The target was a bacterial carrier domain-containing protein.

Target sequence: MTKDDVFAAVKEVILDTLPDLDASLVTPERSLSELGANSVDRAEIVVSSMAALRVKASALELREAKNIGGLVDILHGKTEVRA

Starting antibody Fv, with heavy (HC) and light (LC) chains each numbered sequentially: VH: QVQLQESGPGLVKPSETLSLTCTVSGGFSKVIIYYLGWIRQPPGKGLEWIGSIDQSRSTYYNPSLKSRVTISVDTSKNQFSLKMNSMTAADTAVYYCARARHYYPNLTLDVAILIIGYWGQGTLVTVSS VL: QSALTQPPSVSGAPGQRVAISCTGSSAKSEAGNVRHWYQQLPRTAPKLLIYGNTRRRSGVPDRFSGSQSGTSASLVITGLQPEDEADYFCQSYDDSVFYIVFGTGTKVTVL

Backbone model:
Amino acid sequence: MTKDDVFAAVKEVILDTLPDLDASLVTPERSLSELGANSVDRAEIVVSSMAALRVKASALELREAKNIGGLVDILHGKTEVRA
Amino acid sequence: QVQLQESGPGLVKPSETLSLTCTVSGGFSKVIIYYLGWIRQPPGKGLEWIGSIDQSRSTYYNPSLKSRVTISVDTSKNQFSLKMNSMTAADTAVYYCARARHYYPNLTLDVAILIIGYWGQGTLVTVSS
Amino acid sequence: QSALTQPPSVSGAPGQRVAISCTGSSAKSEAGNVRHWYQQLPRTAPKLLIYGNTRRRSGVPDRFSGSQSGTSASLVITGLQPEDEADYFCQSYDDSVFYIVFGTGTKVTVL
Repeated sequence: MTKDDVFAAVKEVILDTLPDLDASLVTPERSLSELGANSVDRAEIVVSSMAALRVKASALELREAKNIGGLVDILHGKTEVRA
Repeated sequence: QVQLQESGPGLVKPSETLSLTCTVSGGFSKVIIYYLGWIRQPPGKGLEWIGSIDQSRSTYYNPSLKSRVTISVDTSKNQFSLKMNSMTAADTAVYYCARARHYYPNLTLDVAILIIGYWGQGTLVTVSS
Repeated sequence: QSALTQPPSVSGAPGQRVAISCTGSSAKSEAGNVRHWYQQLPRTAPKLLIYGNTRRRSGVPDRFSGSQSGTSASLVITGLQPEDEADYFCQSYDDSVFYIVFGTGTKVTVL
């Protein structure tokens, strides 16, 4: 999967979790908390993204993500190992 | 975002077949694992799950209704449908289409529970006797 | 595993606390004991309020909380507001046979 494919998948999960969110606000530079995601929403987005992409990442690895782009980078790396 | 809208007749004669369609604006996700379903509510009463269909077109029905119910999907129209045979006055209800997906409560993929995150606005179906 | 039993109604004055129980028979799996809660305002569709026993959906005020113990779950509304007057349904899912079960429903009246 390309990084763009991974971003599109994560964006779809974000919008499904935060149904009132304007899709144009979902960019790699923004954090989930800036988009109004509380700690429960952020955990749900991460787990649902891993399920959608069929990958696993530890909580420690995912703590390194500072924004959506960072989350995408981590998950994209996991899709490369899986394949 | 995803929005669901029911369409179909508001009045059905006894013994006839109900046919409802749900249009999914935003289309069918190729990423999220979800189930499309129908739920009904008789006036002033509770909610009853009728059945669901998954992305592989496998169907799941409430055992009490299974003999009368067919759910199908038309991906080219972003629609899924309910047919319910042999309608009676007891089937008078508001019918909702809905989209459910798995939720993973412990940050693991081992336990999946089903939540209904999107509901249509509902359509009243009256069966005249 | 037929129905989830809820009280038919509860009431409270503005600012008070109300609790809604949701009691079922034993489930064969942990997934079947998990409860979700829906709010249905008058003449509207239900909306997901609480999922996974305790997790508030985005936009739900923190005066709504959920808990679970065994086959019983509870929804609590603190600081009751007039706009909380609605029907509330719990829901579970029997993953062994793909079966979605709703509670009998509870009408919350704000006095």

All structures and binding outcomes described here were predicted computationally, not measured.

## Trial 1: HC Ser58

HC Ser58 to Arg altered CDR-H2 of the starting design, the first template, which had no reliable pose from which to read contacts. The substitution did not shift predicted binding. The variant was equally hard to place and was set aside.

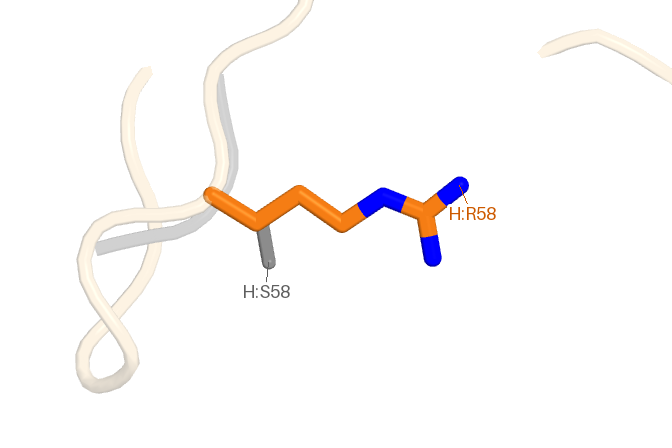
HC Ser58 to Arg, with the old binder overlaid on the new pose and no target residue nearby (in close-ups, old side chains are gray, new ones orange and target residues blue). Here and below, any dashes link polar atoms that lie close in one sampled model; the text counts only contacts that most of the models share.

## Trial 2: HC Tyr104

HC Tyr104 to Val replaced a CDR-H3 aromatic, whose contacts were unknown, with a small branched side chain. Predicted binding came out weaker than for the template. Without a dependable pose, the cause could not be traced.

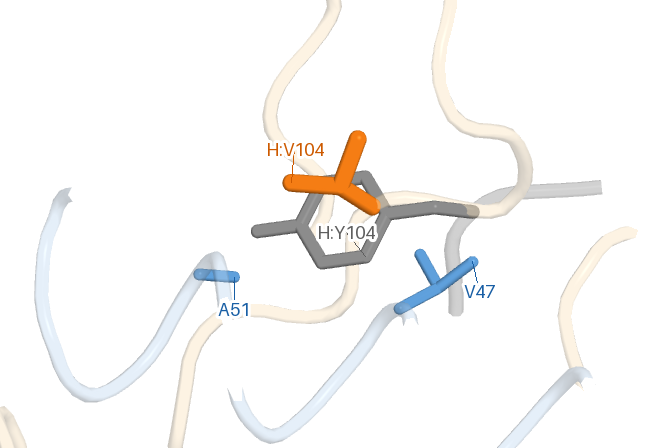
HC Tyr104 to Val beside target Val47 and Ala51.

## Trial 3: HC Arg101

HC Arg101 to Leu removed a CDR-H3 positive charge that had no assignable partner. The predicted verdict was worse, and the pose remained uncertain.

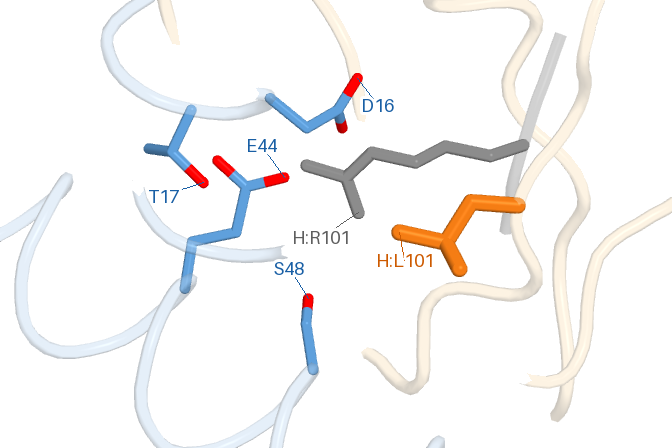
HC Arg101 to Leu beside target Asp16, Thr17, Glu44 and Ser48.

## Trial 4: HC Arg101

HC Arg101 to Tyr put a polar aromatic at the same position. Binding was expected to diminish, again without a trustworthy pose. Since both neutral replacements lost ground, the charge may have mattered against this acidic target.

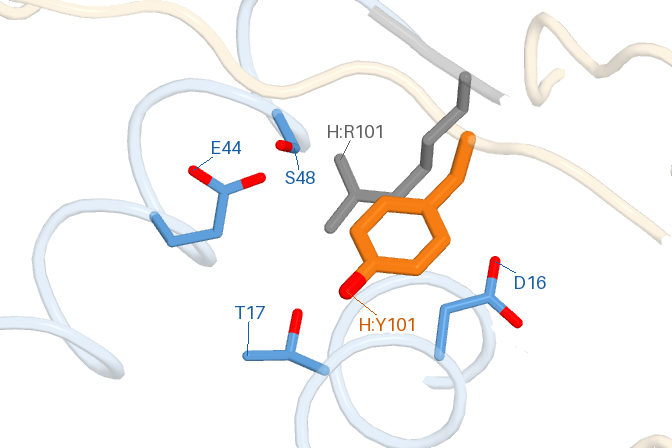
HC Arg101 to Tyr beside target Asp16, Thr17, Glu44 and Ser48.

## Trial 5: LC Arg57

LC Arg57 to Val changed a CDR-L2 residue whose contacts were likewise unknown. Predicted binding barely moved. The valine rested against target Pro19, a plausible nonpolar pairing, but the starting design remained the template.

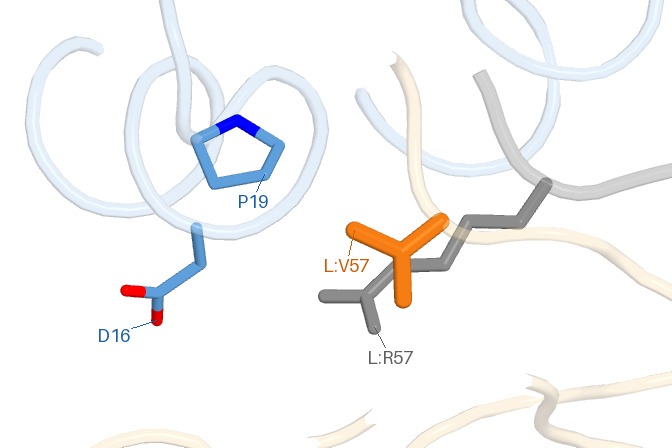
LC Arg57 to Val beside target Asp16 and Pro19.

## Trial 6: HC Ile113

HC Ile113 to Val trimmed a methyl group from a CDR-H3 residue with no known partner. Predicted binding came out far stronger, and the variant became the template. The complex now had a defined pose, yet Val113 made no persistent target contact. The effect was presumably indirect, perhaps through the shape of the loop.

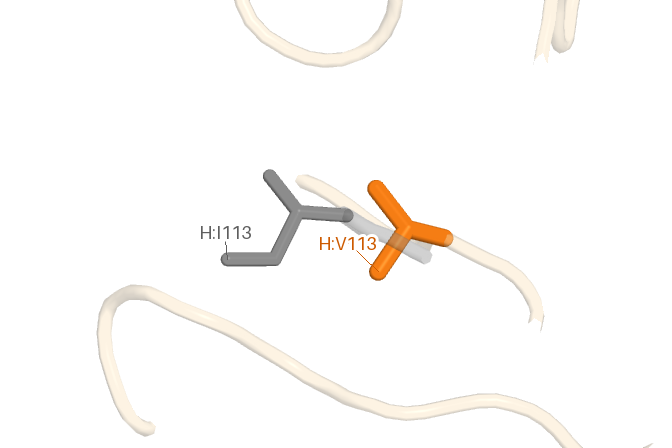
HC Ile113 to Val, with no target residue close enough to draw.

## Trial 7: LC Arg57

LC Arg57 to Lys retained the charge of a residue that now lay against target Pro19. The prediction was for worse binding. The lysine kept that contact and hydrogen-bonded to the target Asp16 backbone, while HC Ile33 reached target Arg54. However, HC Ser29 lost its hydrogen bond to target Glu12, suggesting an unfavorable shift of the whole binder.

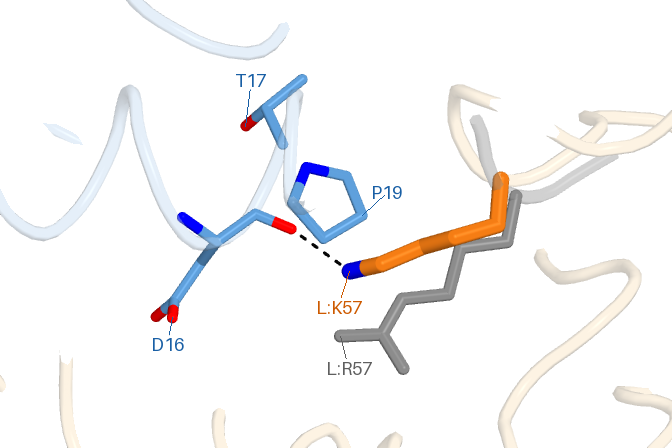
LC Arg57 to Lys beside target Asp16, Thr17 and Pro19.

## Trial 8: LC Arg55

LC Arg55 to Leu replaced a CDR-L2 residue that touched target Val40 and formed salt bridges with target Asp41 and Glu44. Expected binding declined. Leucine still met Val40, but both bridges disappeared, as did the contact of HC Leu107 with Glu44. The acidic pair probably needed a positive partner.

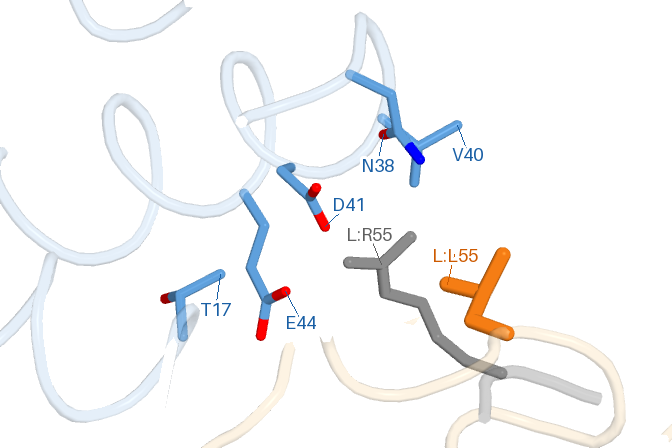
LC Arg55 to Leu beside target Thr17, Asn38, Val40, Asp41 and Glu44.

## Trial 9: HC Tyr104, HC Tyr118 and LC Arg55

HC Tyr104 to Leu, HC Tyr118 to His and LC Arg55 to Gly were combined. Tyr104 had covered target Val47 and Ala51, Tyr118 in CDR-H3 had touched and hydrogen-bonded to target Asp16, and Arg55 had bridged the acidic pair. Together they severely impaired predicted binding, and no reliable pose survived. Glycine could not have formed the salt bridges, but the loss could not be apportioned among the three.

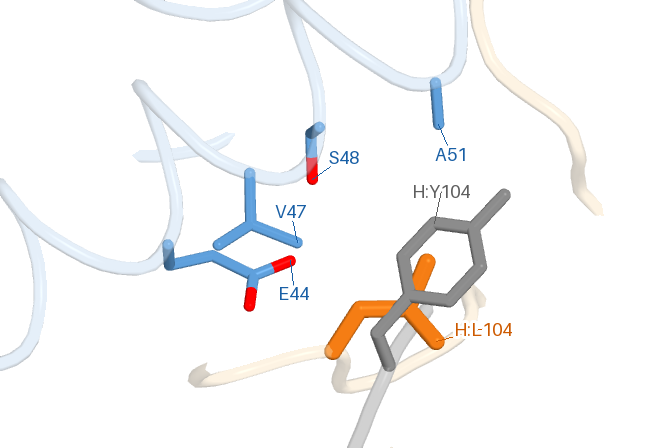
HC Tyr104 to Leu beside target Glu44, Val47, Ser48 and Ala51.

## Trial 10: HC Tyr118, LC Arg57 and LC Ser58

HC Tyr118 to Ile, LC Arg57 to Ile and LC Ser58 to Gly changed residues that contacted target Asp16, Pro19 and Leu18, respectively. Predicted binding fell below the template's. Ile57 lay against target Thr17 and Pro19, and Gly58 made a main-chain hydrogen bond with Thr17. Ile118, lacking a hydroxyl, only grazed Asp16, and HC Gln1 lost its hydrogen bond to the target Leu21 backbone. These losses may have outweighed the gains, although no substitution was isolated.

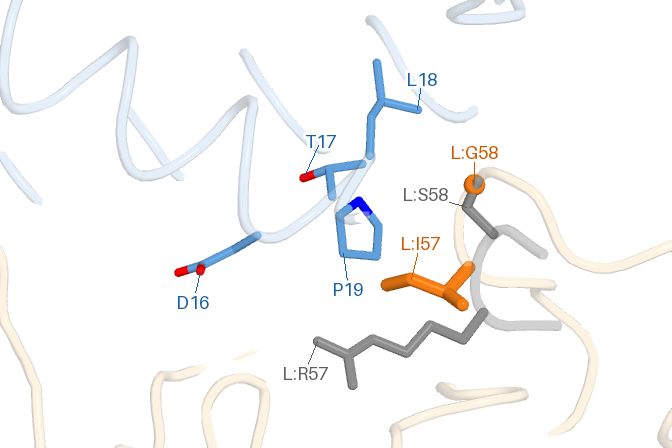
LC Ser58 to Gly and LC Arg57 to Ile beside target Asp16, Thr17, Leu18 and Pro19.

## Trial 11: HC Leu107

HC Leu107 to Ile moved the branch point of a CDR-H3 side chain seated on target Ala43 and Glu44. The computed outcome was worse. The isoleucine met target Val47 instead, and HC Tyr104 lost its own contact there. Shape, and not hydrophobicity alone, apparently governed the fit on this helix.

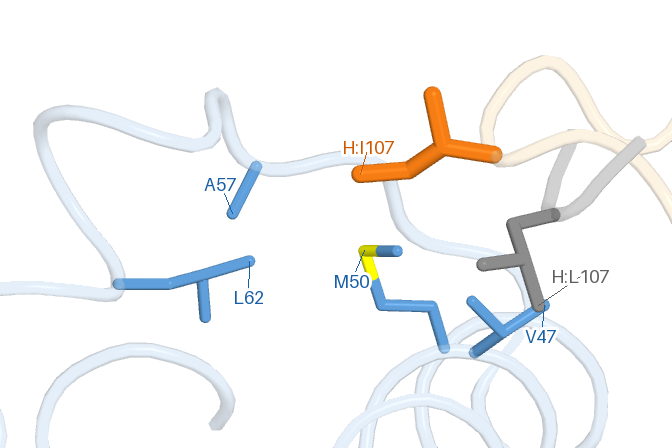
HC Leu107 to Ile beside target Val47, Met50, Ala57 and Leu62, with the old binder overlaid on the new pose.

## Trial 12: HC Arg57, HC His102 and LC Ser58

HC Arg57 to Gly (CDR-H2), HC His102 to Lys (CDR-H3) and LC Ser58 to Phe (CDR-L2) were introduced together. Only the serine had a consistent partner, target Leu18. Binding was expected to improve, and all three were carried into the template. Phe58 spanned target Leu18 and Gly36, while the HC replacements still made no steady contact. An aromatic ring would suit this nonpolar loop surface, but its contribution was not separated from the others.

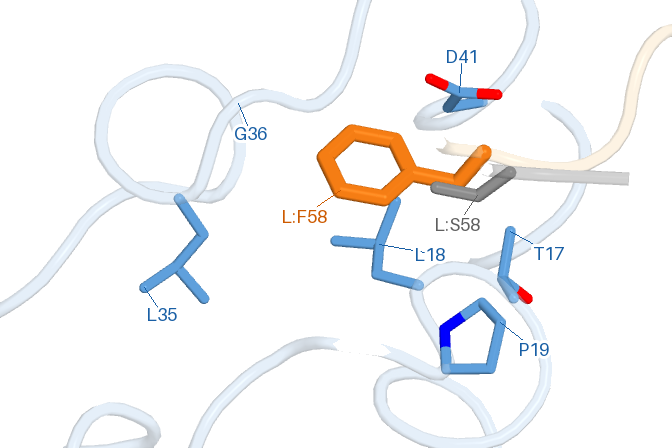
LC Ser58 to Phe beside target Thr17, Leu18, Pro19, Leu35, Gly36 and Asp41.

## Trial 13: LC Arg55

LC Arg55 to Phe offered a ring in place of the residue contacting target Val40, Asp41 and Glu44. It reduced predicted binding. Like leucine, phenylalanine kept only the Val40 contact, reinforcing the inference that the salt bridges mattered.

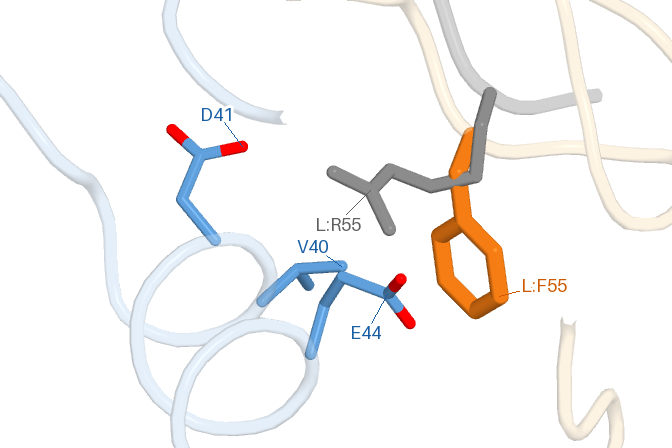
LC Arg55 to Phe beside target Val40, Asp41 and Glu44.

## Trial 14: HC Ile32

HC Ile32 to Val shortened a CDR-H1 residue lying on target Glu12 and Val13. Predicted binding came out much stronger, making this variant the template. Val32 sat on target Ala9 and Glu12, HC Lys30 gained packing and a salt bridge with target Asp5, and HC Tyr34 settled against target Asp16. HC Arg101 gave up its salt bridge to Asp16, and LC Phe58 left target Gly36. The smaller side chain probably let CDR-H1 fit more closely along the helix.

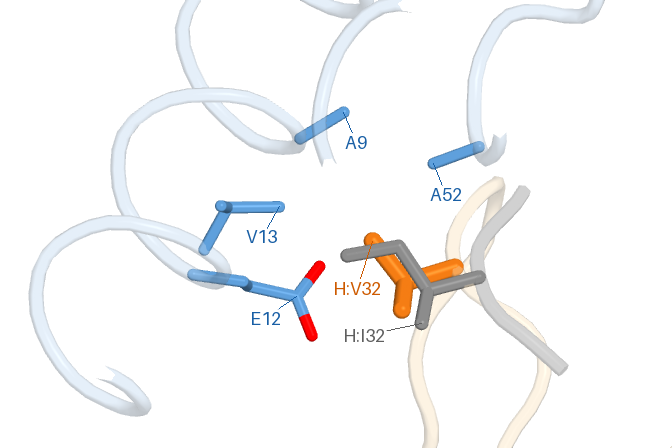
HC Ile32 to Val beside target Ala9, Glu12, Val13 and Ala52.

## Trial 15: HC Val32, HC Val113 and LC Phe58

HC Val32 to Ile, HC Val113 to Thr and LC Phe58 to Ser were combined. Val32 had touched target Ala9 and Glu12, Phe58 had touched target Leu18 and Pro19, and Val113 had no regular partner. The predicted result was far worse. Ile32 additionally reached target Ala52, Ser58 kept only Leu18, and Thr113 stayed out of steady contact. HC Arg101 regained its bridge to target Asp16, but HC Lys30 and Tyr34 lost their packing on target Asp5 and Asp16. This partial reversal of the previous trial suggested a role for Ile32, though the other substitutions may have contributed.

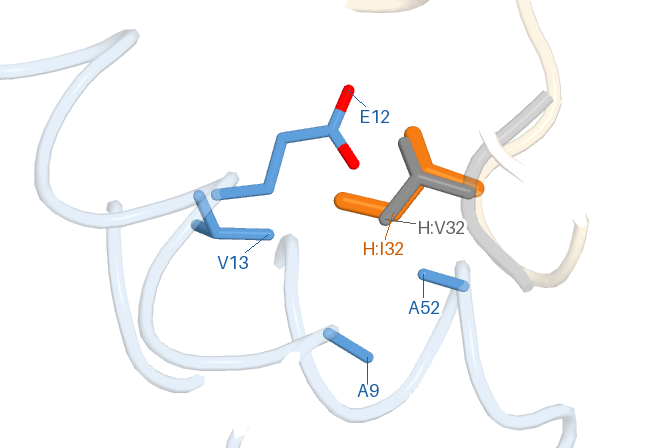
HC Val32 to Ile beside target Ala9, Glu12, Val13 and Ala52.

## Trial 16: HC Tyr34, HC Leu107 and LC Phe58

HC Tyr34 to Ser, HC Leu107 to Ile and LC Phe58 to Leu were made together. Tyr34 had touched and hydrogen-bonded to target Asp16, Leu107 had rested on target Ala43 and Glu44, and Phe58 on target Leu18 and Pro19. Expected binding dropped sharply, and the pose became unreliable. Ile107 had already been unfavorable alone, and losing both rings may have compounded its effect.

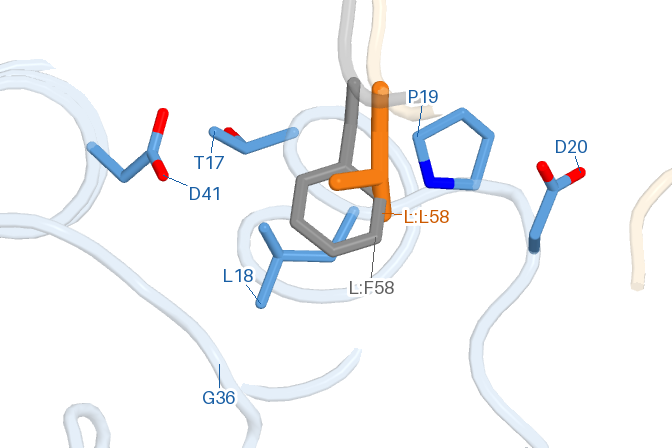
LC Phe58 to Leu beside target Thr17, Leu18, Pro19, Asp20, Gly36 and Asp41, with the variant overlaid on the earlier pose.

## Trial 17: LC Phe58

LC Phe58 to Tyr added a hydroxyl to the ring covering target Leu18 and Pro19. Predicted binding was essentially unchanged, and the template was kept. Tyrosine made the same contacts, suggesting that the hydroxyl added little.

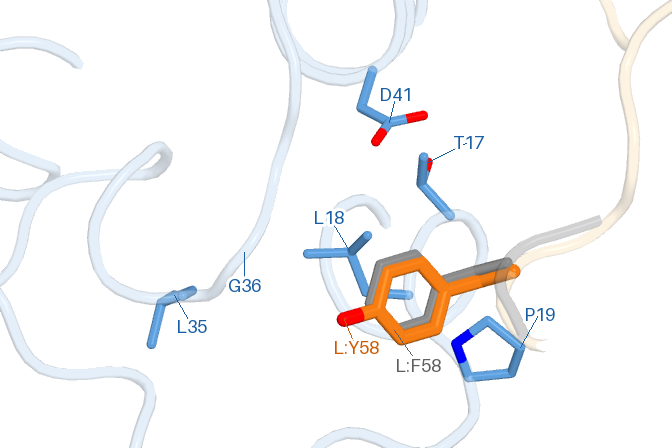
LC Phe58 to Tyr beside target Thr17, Leu18, Pro19, Leu35, Gly36 and Asp41.

## The final design

The best design, from trial 14, carried HC Val32, Gly57, Lys102 and Val113 with LC Phe58. It had a confidently modelled interface and far stronger predicted binding than the start.

Final sequence: VH: QVQLQESGPGLVKPSETLSLTCTVSGGFSKVVIYYLGWIRQPPGKGLEWIGSIDQSGSTYYNPSLKSRVTISVDTSKNQFSLKMNSMTAADTAVYYCARARKYYPNLTLDVAVLIIGYWGQGTLVTVSS VL: QSALTQPPSVSGAPGQRVAISCTGSSAKSEAGNVRHWYQQLPRTAPKLLIYGNTRRRFGVPDRFSGSQSGTSASLVITGLQPEDEADYFCQSYDDSVFYIVFGTGTKVTVL

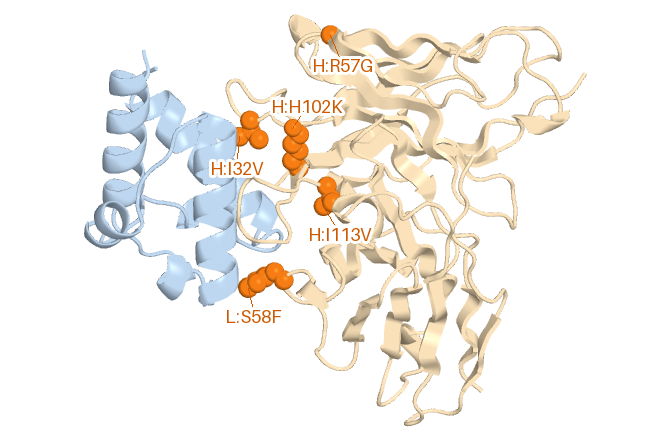
The final complex, with the target pale blue, the binder pale orange and side chains differing from the start as orange spheres.

The predictions favored positive and hydrogen-bonding partners for the target's acidic helices. LC Arg55 bridged target Asp41 and Glu44, with Glu44 also engaged by HC Arg101, HC Tyr103 and framework LC Tyr51. HC Arg99 and Tyr34 held target Asp16, HC Lys30 paired with target Asp5, and HC Ser29 bonded to target Glu12.

Nonpolar surfaces called for well-fitted side chains: HC Val31 and Val32 over target Ala9, HC Tyr104 and Leu109 at the target Val47–Ala51 patch, and HC Leu107 on target Ala43. The target Leu18–Pro19 loop accommodated LC Arg57 and either Phe or Tyr at LC 58. Away from direct contact, valine was preferred at HC 113.

The predictions argued against neutral replacements for HC Arg101 or LC Arg55, valine at HC 104, lysine at LC 57, and isoleucine at HC 32, 107 or 113.